Biochemist: The target is a CopC domain-containing protein from an Actinomycetes bacterium: MKKVTCAVIAITLILVGIQNANAHAQLTSSVPRKNQTIKVLPGLVWLEFDGNLLSFGDKQINRLTVTNAKKVRVDVGGSIVGGARISTKLKTGLPHGKYLVSYRIVSEDGHPVAGSYSFTYKPK

The starting minibinder is: MSKKEKVLERARELVKEAKEQGLKAERFEFEVDGREIHLVRYKVNGNKLIFLEDKDEGSFFLYLKEKGAKKSSVIEITEEEYNELT

Folding the sequences together gives this model.
């Protein structure tokens, strides 16, 4: 009886997205998008999460900032929170270059979630 | 009874239930625009109850979302009420 050569064991790691039972808000979309190169600078940066953000009326507890490559803040300050979305206005007349979007939001269930990503503004 | 008094009384009931069940509050501390924010969160029987202290403004708030409710309630509370419940 002929022995079969040992099959190469292909370990297929199936990345199963385990949903957090704590209902933490995760970033789902943004304008500009993560790592996007854009030709036209928007007046407003916005982020959308997969769950509502916690709001205490006038009390600002969610943070969204935009900085340039020299870590200088280029948003006008403040943030607008509505449902699952947070936004901030950009200053006018920004030069082309790379920009960092940084956030620390609080999910509706009370957990802070932080993150950052970049976009690049190049007219051509 | 006022809307604020109803929310506060409900919060007292929920904190009492959480303690009777041995549930521990979760606590979070973070900074927003130079202001130090403390949160104290209770989850009890599907209800969400969150207390906020803004240490720089000396202000206190209560967020309540009851199980099955479509809307949350937010009220400003006193330091004494915050200390009582957190």
């Amino acid at each position: 009886m002929k022995k079969v050569t040992c099959a190469v064991i292909a370990i297929t790691l199936i990345l199963v997205g385990i949903q957090n039972a704590n209902a933490h808000a995760q970033l789902t979309s943004s304008v500009p998008r993560k790592n996007q190169t854009i030709k036209v600078l928007p007046g407003l940066v916005w982020l959308e999460f997969d769950g509502n953000l916690l709001s205490f009326g006038d009390k600002q507890i969610n943070r969204l900032t935009v900085t340039n490559a020299k870590k200088v803040r280029v948003d006008v300050g403040g943030s607008i929170v509505g449902g699952a979305r947070i936004s901030t206005k950009l200053k006018t007349g920004l030069p082309h270059g790379k920009y960092l979007v940084s956030y620390r939001i609080v999910s509706e269930d009370g957990h802070p979630v932080a993150g950052s990503y970049s976009f690049t503004y190049k007219p051509k | 009874m006022s809307k604020k008094e109803k929310v506060l009384e409900r919060a007292r009931e929920l904190v009492k239930e959480a303690k009777e069940q041995g549930l521990k509050a979760e606590r979070f501390e973070f900074e927003v625009d130079g202001r130090e924010i403390h949160l104290v969160r209770y989850k009890v029987n599907g209800n969400k109850l969150i207390f906020l202290e803004d240490k720089d403004e000396g202000s206190f708030f209560l967020y309540l979302k009851e199980k099955g409710a479509k809307k949350s309630s937010v009220i400003e509370i006193t330091e004494e009420e915050y200390n009582e419940l957190t």

Structural biologist: All structures and binding outcomes here are computed, so experiments could tell a different story.

Biochemist: What does Arg41Thr do? The binder's Arg41, on strand 2, lies against target Asp109 and hydrogen-bonds to its backbone.

Structural biologist: It ranks better and is carried forward. Threonine only grazes the target, but binder Glu26 gains a hydrogen bond to His111, while binder Lys43 and Lys48 pair with Asp109 and Glu108. The shorter side chain may let its neighbours engage.

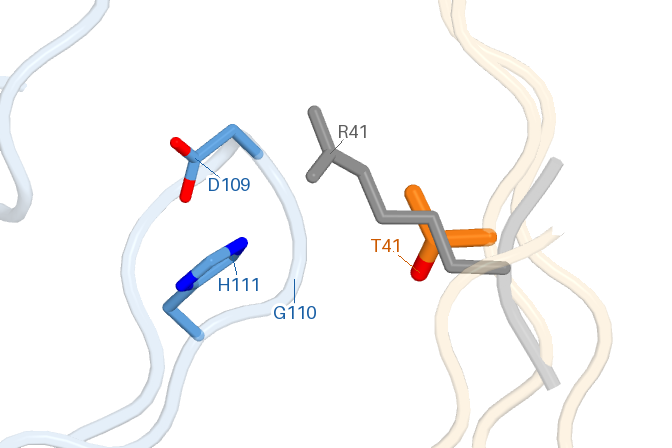
Arg41Thr near target Asp109, Gly110 and His111, with the old side chain gray, the new orange and target residues blue. The close-ups each come from a single predicted structure, whose polar contacts are dashed; the description keeps to bonds found in a majority of the models.

Biochemist: And Phe28Tyr with Glu57Lys? Phe28 covers target Gly110, His111 and Pro112; Glu57 forms a salt bridge with target Lys59.

Structural biologist: Predicted binding is reduced. Tyrosine adds a hydrogen bond to His111, but Lys57 brings like charge beside Lys59, which loses its bond to binder Ser59. Repulsion is the likelier cause.

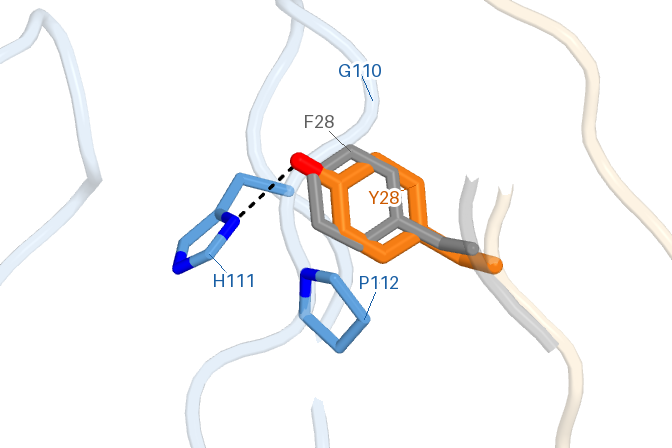
Phe28Tyr beside target Gly110, His111 and Pro112.

Biochemist: What about Tyr63Met? This strand 4 tyrosine rests on target Leu54 and Phe56 and hydrogen-bonds to Glu108.

Structural biologist: That is a predicted loss. Methionine keeps only Phe56, suggesting that a broad ring spans this patch better than a thin, flexible chain.

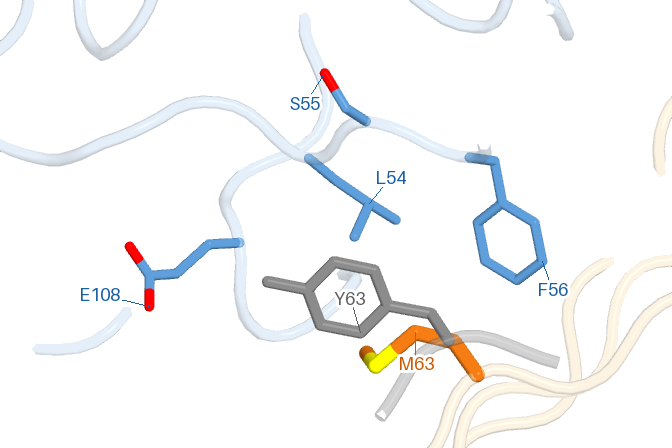
Tyr63Met with target Leu54, Phe56 and Glu108.

Biochemist: Take Arg35Phe with Leu39Asn, on strand 2. Arg35 bonds to the backbone of target Gln60, near positively charged Lys59; Leu39 touches target Gly110.

Structural biologist: The candidate ranks far worse and docks differently. Phe35 lands on target Arg104, Val106 and Pro112, while Asn39 bonds to Gly110's backbone. Losing either original contact might unsettle the pose.

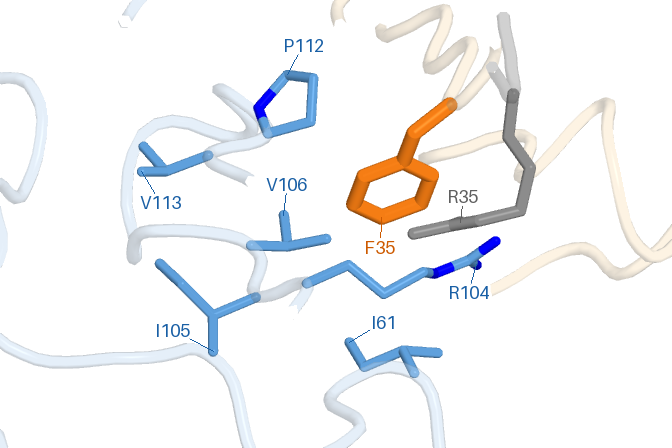
Arg35Phe near target Arg104, Val106 and Pro112, with the old binder overlaid on the new pose.

Biochemist: How about Glu26Asp with Phe28Glu? On strand 1, Glu26 bonds to target His111, and Phe28 covers Gly110 through Pro112.

Structural biologist: Predicted binding is essentially unchanged, so the best design so far stays. Asp26 hardly reaches His111, and Glu28 keeps only Pro112. The contacts don't explain this tolerance.

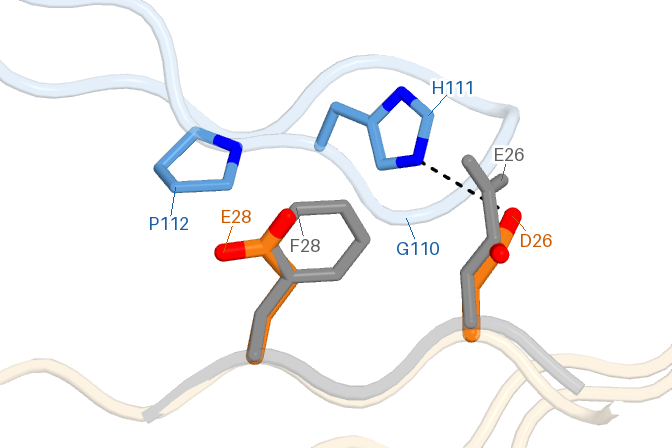
Phe28Glu and Glu26Asp by target Gly110, His111 and Pro112.

Biochemist: And Phe30Ile? That ring sits against target Arg104, Val106 and Pro112.

Structural biologist: It ranks about the same and isn't kept. Isoleucine loses Val106 but holds the other two, so a smaller hydrophobic side chain seems sufficient.

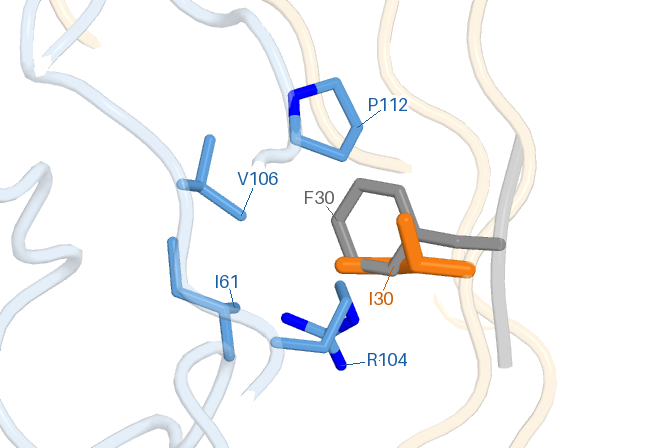
Phe30Ile among target Ile61, Arg104, Val106 and Pro112.

Biochemist: What of Asp54Glu with Lys65Arg? Asp54 pairs with target Lys59, and Lys65 with target Glu108.

Structural biologist: The candidate is predicted to bind worse. Both salt bridges survive, but binder Ser59 loses its hydrogen bond to the target's Lys59. Preserving charge apparently doesn't guarantee the same geometry.

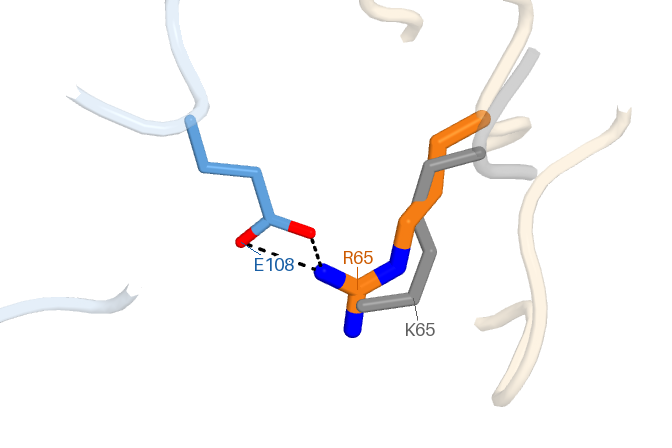
Lys65Arg beside target Glu108.

Biochemist: Consider Lys48Tyr with Tyr63Trp. Lys48, on strand 3, pairs with target Glu108; Tyr63 bonds to that glutamate and rests on Leu54 and Phe56.

Structural biologist: Predicted binding is improved, making this the best design so far. Tyr48 lies against target Asp109, Trp63 spans Leu54, Phe56 and Glu108, and binder Phe30 gains target Ile61. Broader packing may outweigh the lost polar bonds, though neither mutation can be credited alone.

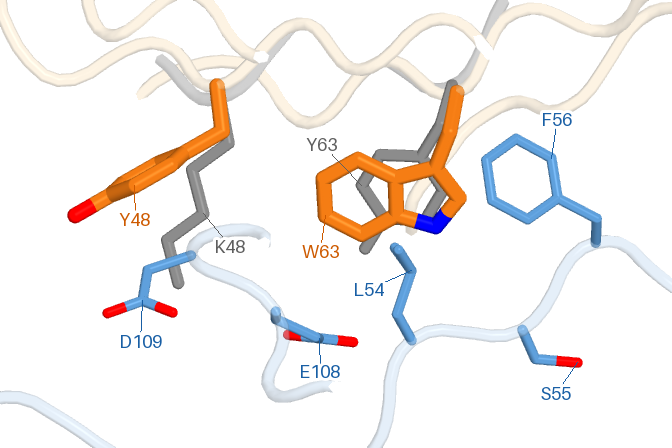
Tyr63Trp and Lys48Tyr with target Leu54, Phe56, Glu108 and Asp109.

Biochemist: Then Tyr48Phe with Lys65Arg? Tyr48 leans on target Asp109, and Lys65 pairs with Glu108.

Structural biologist: It ranks worse. Both contacts persist, but binder Glu26 loses its hydrogen bond to His111. Arg65 has now appeared in two losses, making it suspect, though the missing hydroxyl could also matter.

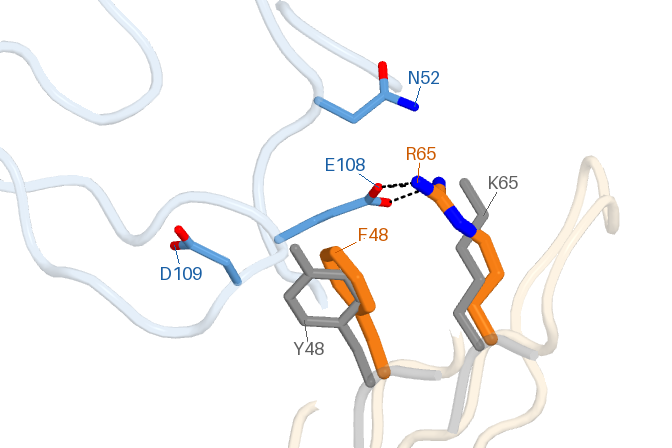
Tyr48Phe and Lys65Arg near target Asn52, Glu108 and Asp109.

Biochemist: What about Asp33Glu with Phe61Ala? Asp33, in a loop, pairs with target Arg73; Phe61, on strand 4, contacts target Phe56 and Lys59.

Structural biologist: This is a predicted gain, and both mutations are kept. Glu33 holds Arg73 and also bonds to the backbone of target Gly78. Alanine still touches Phe56 and Lys59, and binder Val32 gains target Arg63. Longer reach, reduced bulk or both may help.

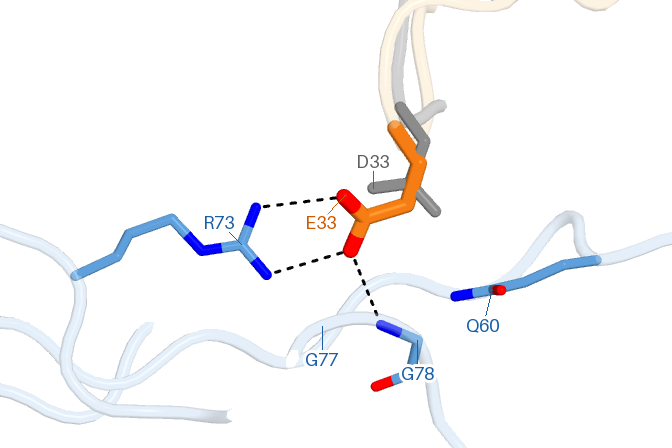
Asp33Glu near target Gln60, Arg73 and Gly78.

Biochemist: And Glu26Lys? Glu26 lies against target His111 and hydrogen-bonds to it.

Structural biologist: Predicted binding is reduced. Lysine finds no stable partner, and binder Val32 loses target Arg63. Since aspartate was tolerated here alongside Phe28Glu, the charge reversal may matter more than the lost bond.

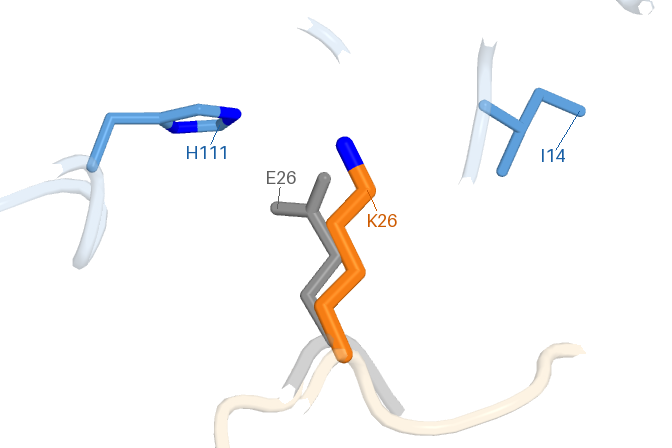
Glu26Lys with target Ile14 and His111, the old binder overlaid on the new pose.

Biochemist: How does Arg35Ser with Trp63Arg fare? Arg35 bonds to the backbone of target Gln60; Trp63 covers Leu54, Phe56 and Glu108.

Structural biologist: It is predicted to bind far worse. Ser35 makes no lasting contact. The new arginine touches Leu54 and Phe56, bonds to target Ser55's backbone and pairs with Glu108, but binder Lys65 loses that partner. The added salt bridge may simply displace another, while a charge replaces the ring on a hydrophobic patch.

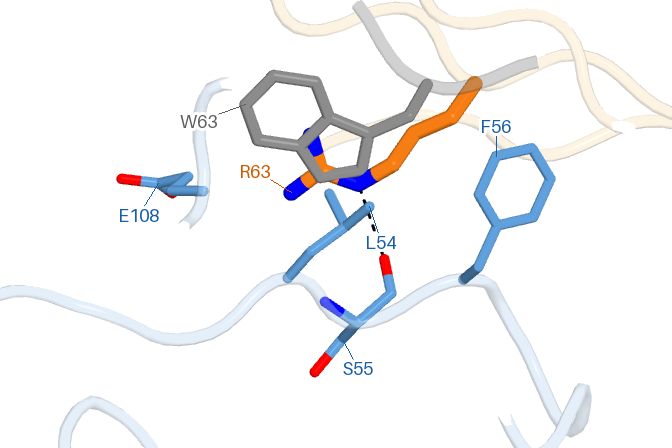
Trp63Arg with target Leu54, Ser55, Phe56 and Glu108.

Biochemist: What about Tyr48Ser with Ala61Gln? Tyr48 rests on target Asp109, and Ala61 on Phe56 and Lys59.

Structural biologist: That is a large predicted loss. Serine has no steady contact, and glutamine keeps only Phe56. Serine is probably too short, and a polar amide may suit Phe56 less than phenylalanine or alanine does.

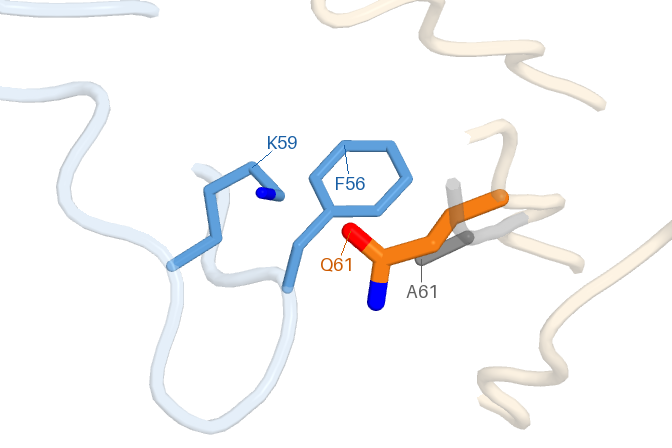
Ala61Gln beside target Phe56 and Lys59.

Biochemist: And Glu31Val with Val74Tyr? Glu31 makes a backbone hydrogen bond with target Arg104; Val74, on strand 5, touches target Phe56.

Structural biologist: The candidate ranks far worse. Val31 merely brushes target Arg63 and Arg104, Tyr74 still meets Phe56, and binder Lys65 loses Glu108. Removing an acid near two arginines could hurt, as could crowding Phe56.

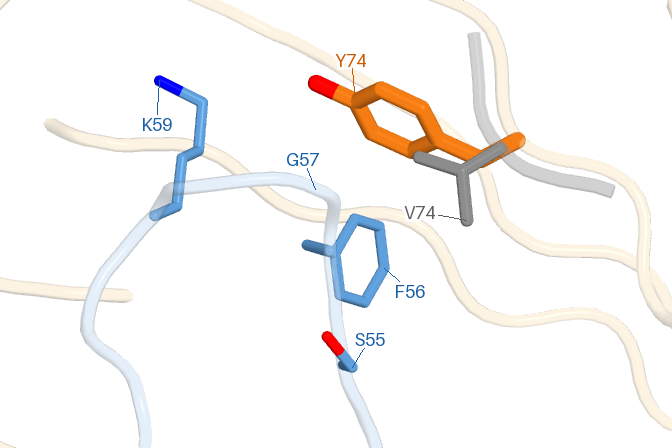
Val74Tyr near target Ser55, Phe56 and Lys59.

Biochemist: Take Phe30Arg with Leu39Asn. Phe30 contacts target Ile61, Arg104 and Val106, and Leu39 also meets Val106.

Structural biologist: Predicted binding is greatly reduced, and the pose is too uncertain to assign contacts. Plausibly, polar groups suit Val106 poorly, and Arg30 repels Arg104.

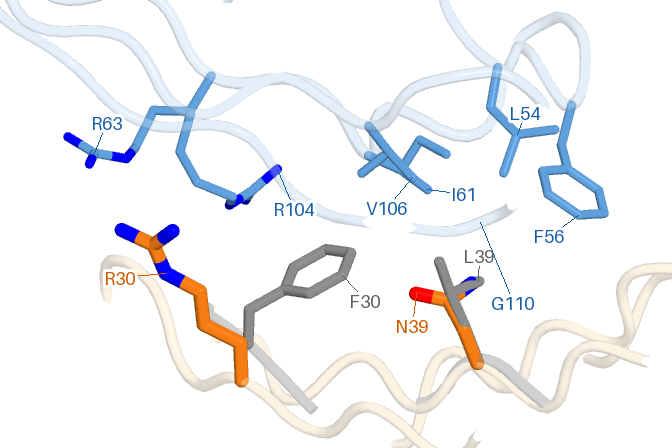
Phe30Arg and Leu39Asn near target Ile61, Arg104 and Val106, with the variant overlaid on the earlier pose.

Biochemist: What of Leu52Tyr with Trp63Val? Both binder residues touch target Phe56, and Trp63 also covers Leu54 and Glu108.

Structural biologist: It ranks far worse. Tyr52 extends to target Lys59 and Ile61, but binder Glu57 and Ser59 both lose their bonds to Lys59, and Val63 misses Glu108. Tyrosine may intrude on that polar network, while valine covers too little.

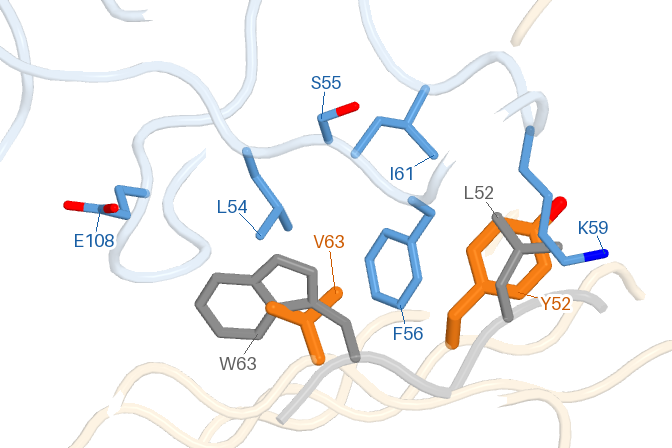
Trp63Val and Leu52Tyr among target Leu54, Phe56, Lys59, Ile61 and Glu108.

Biochemist: Which design is best overall?

Structural biologist: The one combining Arg41Thr, Lys48Tyr, Tyr63Trp, Asp33Glu and Phe61Ala. It ranks far better than the start, with a confidently predicted interface: MSKKEKVLERARELVKEAKEQGLKAERFEFEVEGREIHLVTYKVNGNYLIFLEDKDEGSFALWLKEKGAKKSSVIEITEEEYNELT

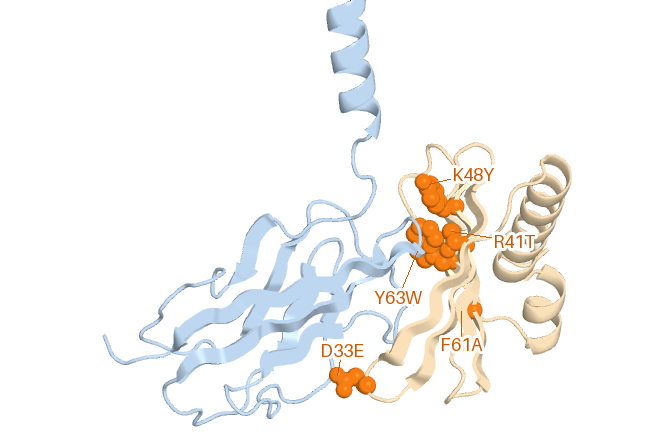
The final complex, target pale blue and binder pale orange, with side chains changed from the start as orange spheres.

Biochemist: So what does this target want from a binder?

Structural biologist: The predictions favor hydrophobic cover for target Leu54 and Phe56: a large aromatic at binder position 63, supported by Ile50, Leu52, Ala61 and Val74. Binder positions 30, 32 and 39 supply nonpolar side chains around target Ile61 and Val106, while Phe28 appears replaceable. Tyr48 and a short Thr41 suit the target's Asp109 loop.

Around that packing, they favor binder Glu33 for target Arg73, Glu57 and Ser59 for Lys59, Lys65 for Glu108, an acid at 26 near His111, and Arg35 and Glu31 for their backbone bonds. They disfavor positive charge at binder positions 26 and 57, polar replacements at 30, 39 and 61, arginine at 65, and losing the ring at 63. Most of these mutations came in pairs, so their individual effects remain inferences.